# An antibody Fv against a bacterial ABM domain-containing protein

A proline in a loop of the target, a bacterial ABM domain-containing protein, sits against three aromatic side chains of an antibody Fv. Around it, helices, a strand and neighbouring loops make up the site. All structures and outcomes here come from a model that predicts structures, and none from an experiment.

Target sequence: MIVRLWHGKTSTENAEAYMNYIMQTGVKDYRATPGNLNAQVWQKQEGDITHIWTVSWWVNIESIRAFAGKDYEKAKYYKEDKKYLLELEPTVQHYECFGEIR

Starting design: VH: EVQLVESGGGLVKPGGSLRLSCAASGFTFSKYWMHWVRQTPEKRLEWVATIIPGFNYKYFPDSVKGRFTISRDNAKNSLYLQMNSLRAEDTAVYYCARLFVDADDDVLFAMDVWGQGTTVTVSS VL: DIVMTQTPLSLSVTPGQPASISCKSSQRVVNGGGNSLLNWYLQKPGQSPQLLIYYASDRASGVPDRFSGSGSGTDFTLKISRVEAEDVGVYYCMQVRYWPFTFGGGTKVEIK

Binder residues carry HC for the heavy chain or LC for the light chain, and unprefixed residues belong to the target. Numbering is sequential along each chain. The proline is Pro34, and its partners are HC Trp33, LC Trp99 and LC Phe101. Each variant is made from, and compared with, the best design so far, called the working design.

## The helix around Arg65

Changing HC aspartate 105 to alanine is predicted to be harmless, with no gain, so the working design stays. This CDR-H3 aspartate forms a salt bridge with Arg65, which alanine hardly reaches. The pair seems to add little, perhaps because water competes well for both charges.

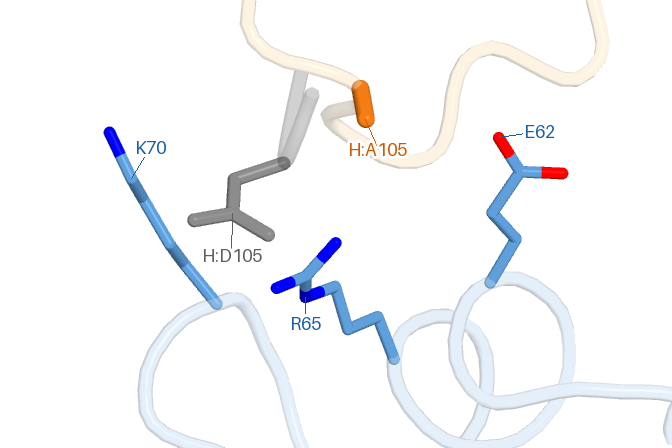
HC aspartate 105 to alanine, with the old side chain gray, the new one orange, and target residues Glu62, Arg65 and Lys70 blue. The close-ups each come from a single predicted structure, whose polar contacts are dashed; the text follows the consensus of the predictions, so the two can differ.

LC asparagine 31 to valine, in CDR-L1, ranks lower and is dropped. Asparagine hydrogen-bonds to the backbone of Arg65 and rests against Gly69. Valine's side chain cannot make that bond, a plausible cost, although the variant's structure is too uncertain to confirm it.

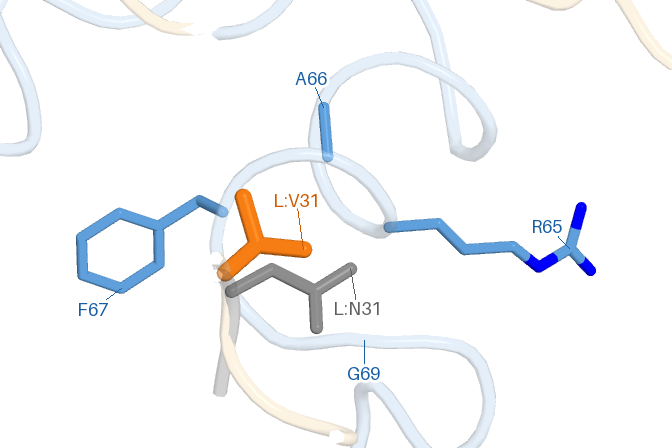
LC asparagine 31 to valine, beside Arg65, Ala66, Phe67 and Gly69.

## CDR-H2 and the strand at Leu37

With HC tyrosine 57 to arginine, the variant ranks higher and becomes the working design. Tyrosine lies against Leu37 and Val59. Arginine keeps the Leu37 contact and adds a hydrogen bond to its backbone, while HC Phe55 also settles against Leu37. Arginine probably suits this strand because it offers both a long carbon stem for packing and a tip that donates hydrogen bonds.

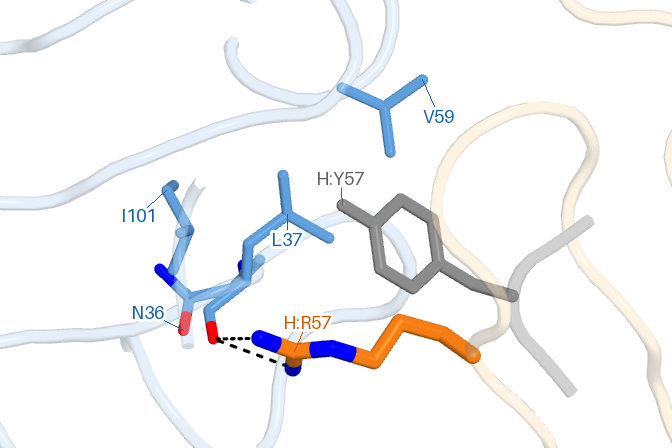
HC tyrosine 57 to arginine, with Asn36, Leu37 and Val59.

HC phenylalanine 55 to tryptophan is predicted to be harmful, so phenylalanine remains. Both rings touch Met1, Leu37 and Val59. The larger one finds no new partner, and the contacts do not explain the decline.

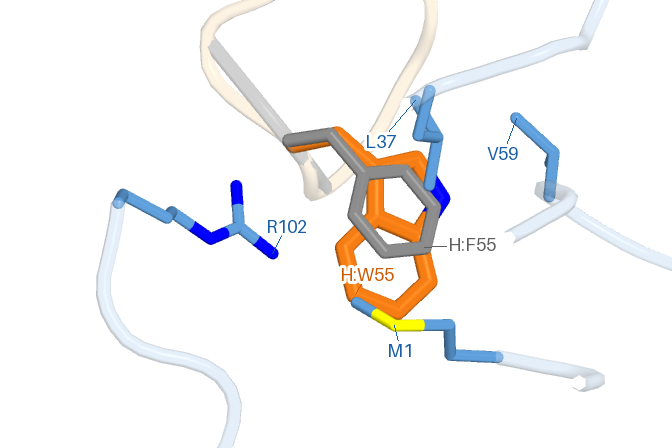
HC phenylalanine 55 to tryptophan, near Met1, Leu37 and Val59.

## The surface around Phe67

Pairing LC asparagine 31 to valine with LC glycine 32 to tryptophan leaves the rank about level, and the pair is not kept. Valine touches Ala66 and Gly69 but gives up the bond to Arg65, and the backbone bond from LC Gly33 to Ala68 disappears. Tryptophan preserves glycine's backbone bond to Phe67 and spreads over Phe67, Ala68, Lys76, Tyr77 and Tyr78. Since valine alone ranks lower in the starting design, the added packing may be offsetting a loss.

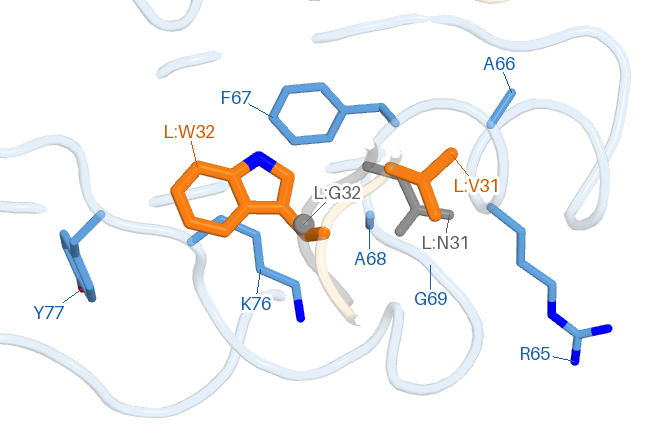
LC asparagine 31 to valine and LC glycine 32 to tryptophan, with Arg65 through Gly69, Lys76 and Tyr77.

A variant combining HC valine 101 to asparagine and LC glycine 33 to phenylalanine ranks far lower and is set aside. In the working design, the valine leans on Glu62 and the glycine makes its backbone bond to Ala68. Neither replacement can be placed reliably. A polar group may spoil the first contact, or a bulky ring may distort CDR-L1, but the effects cannot be separated.

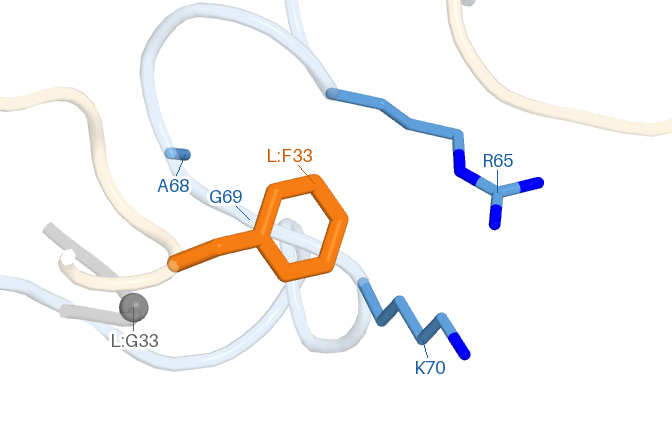
LC glycine 33 to phenylalanine, near Arg65, Ala68, Gly69 and Lys70.

LC asparagine 31 to leucine is predicted to be harmful and is not carried forward. Leucine still touches Phe67, but the Arg65 bond and Gly69 contact go, as does the bond between LC Gly33 and Ala68. Valine and leucine together suggest that the asparagine's amide helps hold this loop against the target's backbone, a job no hydrocarbon side chain can do in the same way.

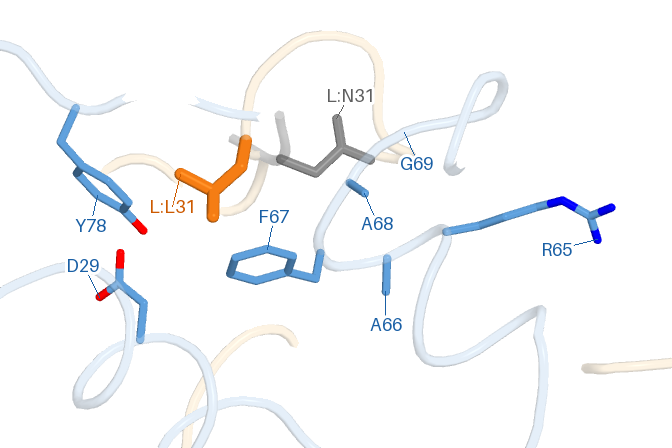
LC asparagine 31 to leucine, alongside Arg65 through Gly69.

On its own, LC glycine 32 to tryptophan ranks higher and enters the working design. The backbone bond to Phe67 persists, and the indole ring covers Phe67, Ala68, Lys76, Tyr77 and Tyr78. Elsewhere, HC Val107 gains contact with Arg65, and LC Arg97 no longer sits close to the like charge of Lys76. Covering this aromatic-rich patch is the likely benefit, one that the valine appears to cancel in the earlier pair.

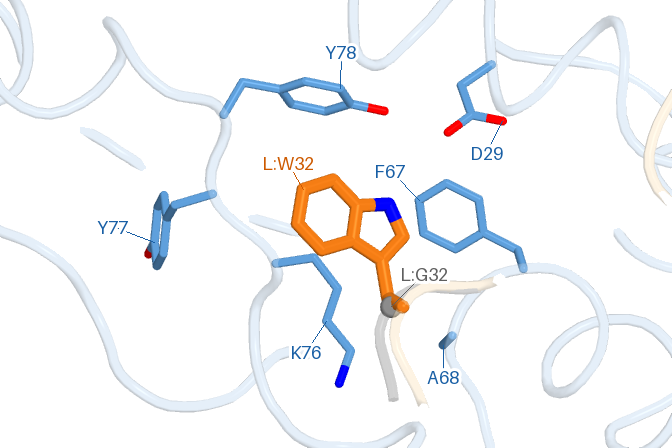
LC glycine 32 to tryptophan, with Phe67, Ala68, Lys76, Tyr77 and Tyr78.

## Around Asp29, Pro34 and Ala66

Together, HC aspartate 102 to histidine and LC arginine 97 to aspartate are predicted to be very harmful, and both are discarded. HC Asp102 has no stable partner on the target, whereas LC Arg97, in CDR-L3, forms a salt bridge with Asp29 and a hydrogen bond with Thr33. Placing a negative charge near Asp29 is the natural suspect, but with two edits and no dependable structure, that remains an inference.

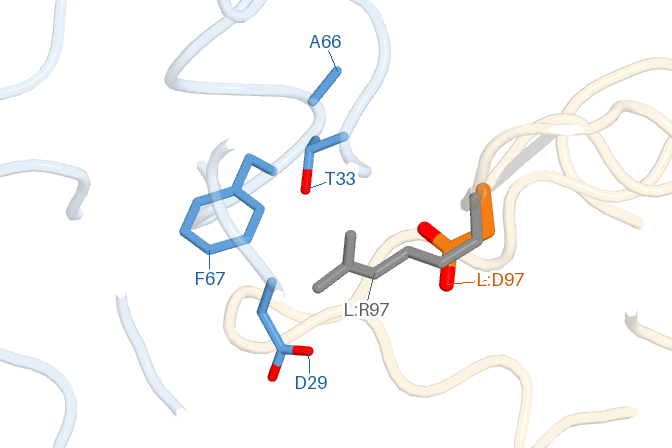
LC arginine 97 to aspartate, near Asp29, Thr33, Ala66 and Phe67.

HC phenylalanine 109 to tyrosine, in CDR-H3, is predicted to be helpful and is kept. The ring stays against Ser63 and Ala66, and now also touches Pro34 and hydrogen-bonds to its backbone. HC Val101 gains a backbone bond to Asn60, while HC Val107 loses Arg65 and LC Trp32 loses Tyr77. The added hydroxyl seems to satisfy a backbone carbonyl while leaving the ring's packing intact.

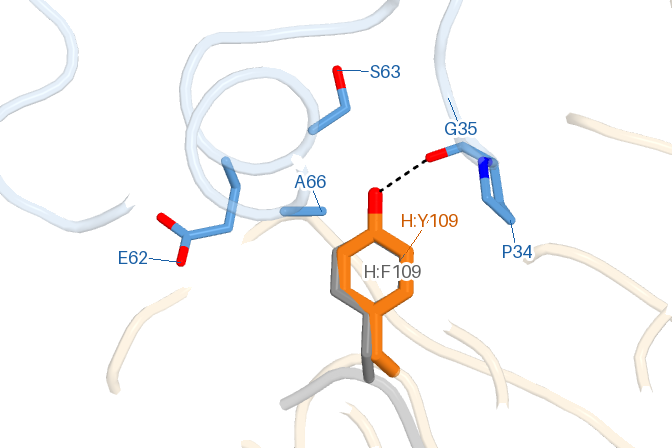
HC phenylalanine 109 to tyrosine, among Pro34, Gly35, Ser63 and Ala66.

The variant with LC asparagine 35 to aspartate and LC leucine 37 to tyrosine ranks higher, and the working design takes both edits. LC position 35 only grazes the target before and after, and tyrosine meets Ala66 as leucine does. Nearby, LC Trp32 regains Tyr77 and LC Arg97 adds a bond to the Ala66 backbone, although HC Tyr109 leaves Ser63. The benefit may come from this resettling of neighbours, and neither edit can be credited alone.

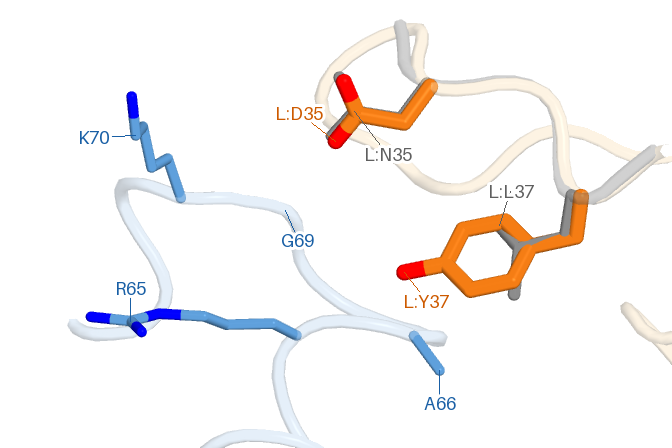
LC asparagine 35 to aspartate and LC leucine 37 to tyrosine, with Arg65, Ala66, Gly69 and Lys70.

## CDR-L3 and the helix at Asp29

LC arginine 97 to serine ranks lower, so arginine stays. Its long side chain links Asp29, Thr33 and the Ala66 backbone, whereas serine merely brushes Ala32, Thr33 and Pro34. The effect reaches the heavy chain: HC Val101 loses its bond to Asn60, and both it and HC Leu108 come away from Glu62. Arginine may therefore help seat the whole Fv.

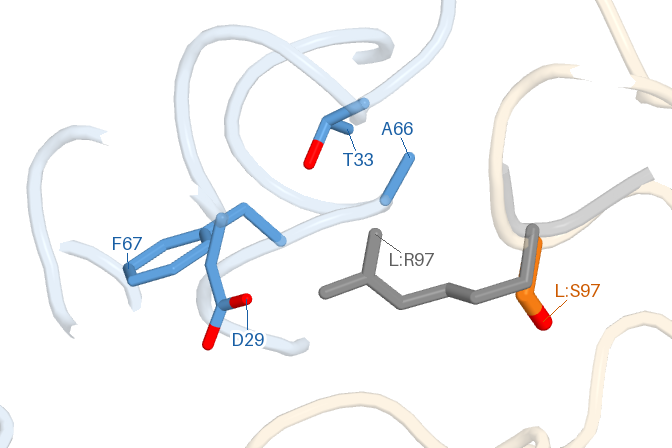
LC arginine 97 to serine, beside Asp29, Thr33, Ala66 and Phe67.

Changing LC tyrosine 98 to tryptophan makes little difference to the rank, and tyrosine is retained. Tryptophan keeps the Ala32 contact and trades a hydrogen bond to Asp29 for packing against it. LC Trp99 gains packing on Ala32, while LC Arg97 loses its salt bridge. Either the new packing compensates, or these polar links to Asp29 matter only modestly.

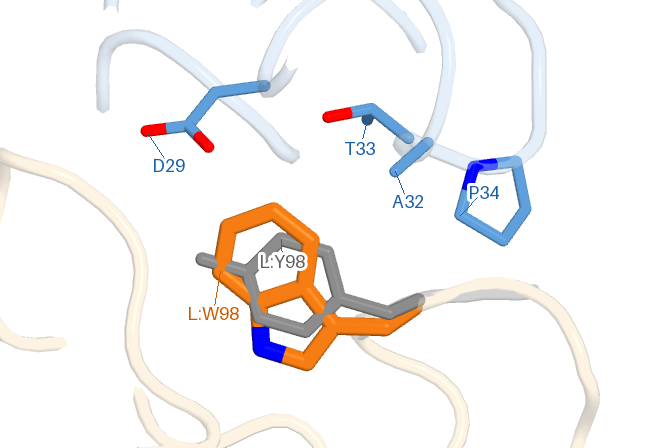
LC tyrosine 98 to tryptophan, with Asp29, Ala32, Thr33 and Pro34.

LC arginine 97 to asparagine is predicted to be harmful and is left out. Like serine, asparagine makes none of arginine's three polar links, and the same heavy-chain contacts with Asn60 and Glu62 vanish. HC Asp106 also ends up near the like charge of Glu62. Polarity without reach or positive charge appears insufficient here.

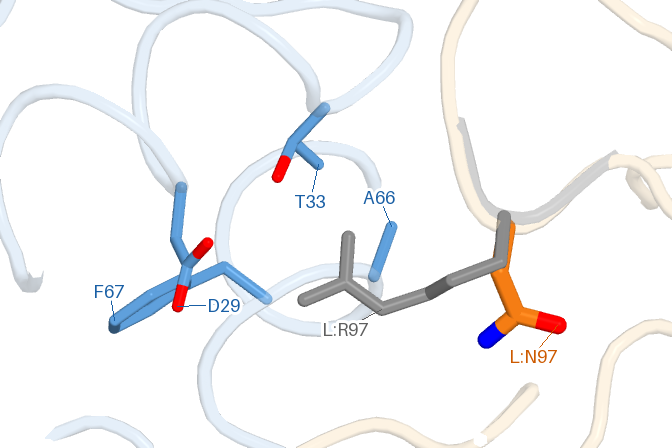
LC arginine 97 to asparagine, near Asp29, Thr33, Ala66 and Phe67.

## The Lys76 loop and contacts across the site

Combining HC arginine 57 to isoleucine with LC tryptophan 32 to glutamate gives a variant that ranks far lower, so the working design stands. Isoleucine touches Leu37 but cannot bond to its backbone as arginine does. Glutamate keeps the backbone bond to Phe67 and some packing, and forms a salt bridge with Lys76, yet it loses Tyr77 and Tyr78. The bridge between LC Arg97 and Asp29 also breaks. The new charge pair evidently does not repay these losses, though each edit's share is unknown.

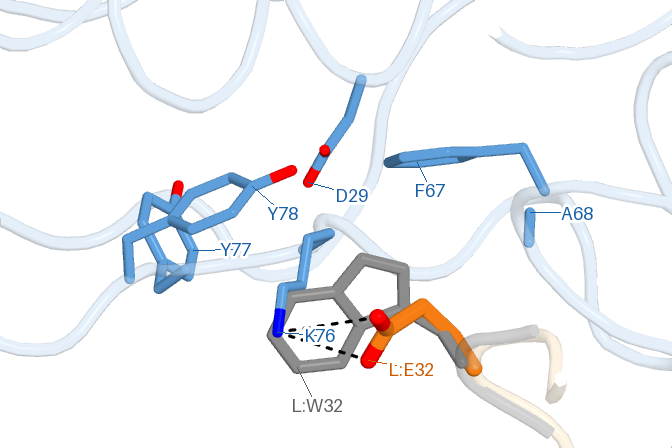
LC tryptophan 32 to glutamate, with Phe67, Ala68, Lys76, Tyr77 and Tyr78.

LC tryptophan 32 to glycine plus LC arginine 97 to lysine is predicted to be strongly harmful, and neither edit is adopted. Glycine retains only the backbone bond to Phe67. Lysine conserves the positive charge and the bond to Ala66, but misses Asp29 and Thr33, perhaps because its single amino group cannot span as many partners as arginine's branched tip. Both edits remove contacts, so lysine's own cost is unresolved.

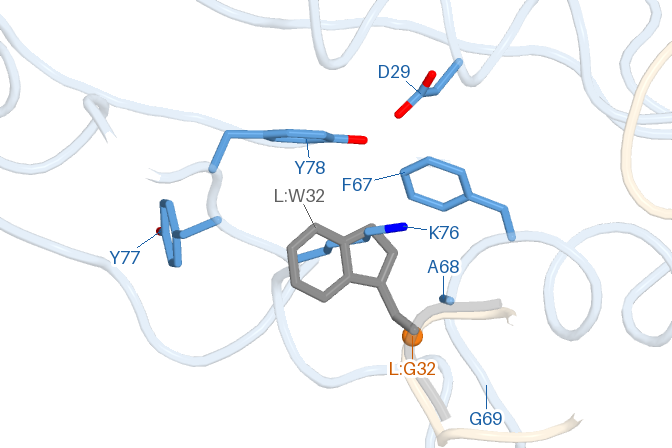
LC tryptophan 32 to glycine, beside Phe67, Ala68, Lys76, Tyr77 and Tyr78.

## The interface as a whole

The best design carries HC tyrosine 57 to arginine, HC phenylalanine 109 to tyrosine, LC glycine 32 to tryptophan, LC asparagine 35 to aspartate and LC leucine 37 to tyrosine. It ranks far higher than the start, and its interface is predicted with confidence.

Final design: VH: EVQLVESGGGLVKPGGSLRLSCAASGFTFSKYWMHWVRQTPEKRLEWVATIIPGFNRKYFPDSVKGRFTISRDNAKNSLYLQMNSLRAEDTAVYYCARLFVDADDDVLYAMDVWGQGTTVTVSS VL: DIVMTQTPLSLSVTPGQPASISCKSSQRVVNWGGDSYLNWYLQKPGQSPQLLIYYASDRASGVPDRFSGSGSGTDFTLKISRVEAEDVGVYYCMQVRYWPFTFGGGTKVEIK

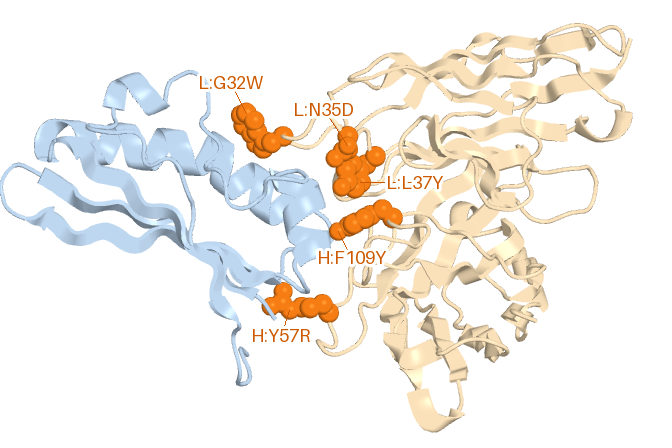
The final complex, with the target pale blue, the binder pale orange, and side chains that differ from the start as orange spheres.

The predictions favor a binder that combines aromatic packing with hydrogen bonds to the target's backbone. Around Pro34, that means tyrosine at HC 109 joining HC Trp33, LC Trp99 and LC Phe101, three rings that no variant tests. At Leu37, it means arginine at HC 57 beside phenylalanine at HC 55. Near Phe67, the preferred residues are asparagine at LC 31, for its bond to Arg65, and tryptophan at LC 32, for its reach to Tyr77 and Tyr78. Arginine at LC 97 ties Asp29 and Thr33 to Ala66, and LC Asp35 and LC Tyr37 are favored as a pair.

The same predictions argue against aliphatic residues at LC 31, short side chains at LC 97 and a larger ring at HC 55. They also caution against judging an edit by salt bridges alone: the one at HC 105 is dispensable, whereas every higher-ranking variant gains packing, usually along with a hydrogen bond to the target's backbone.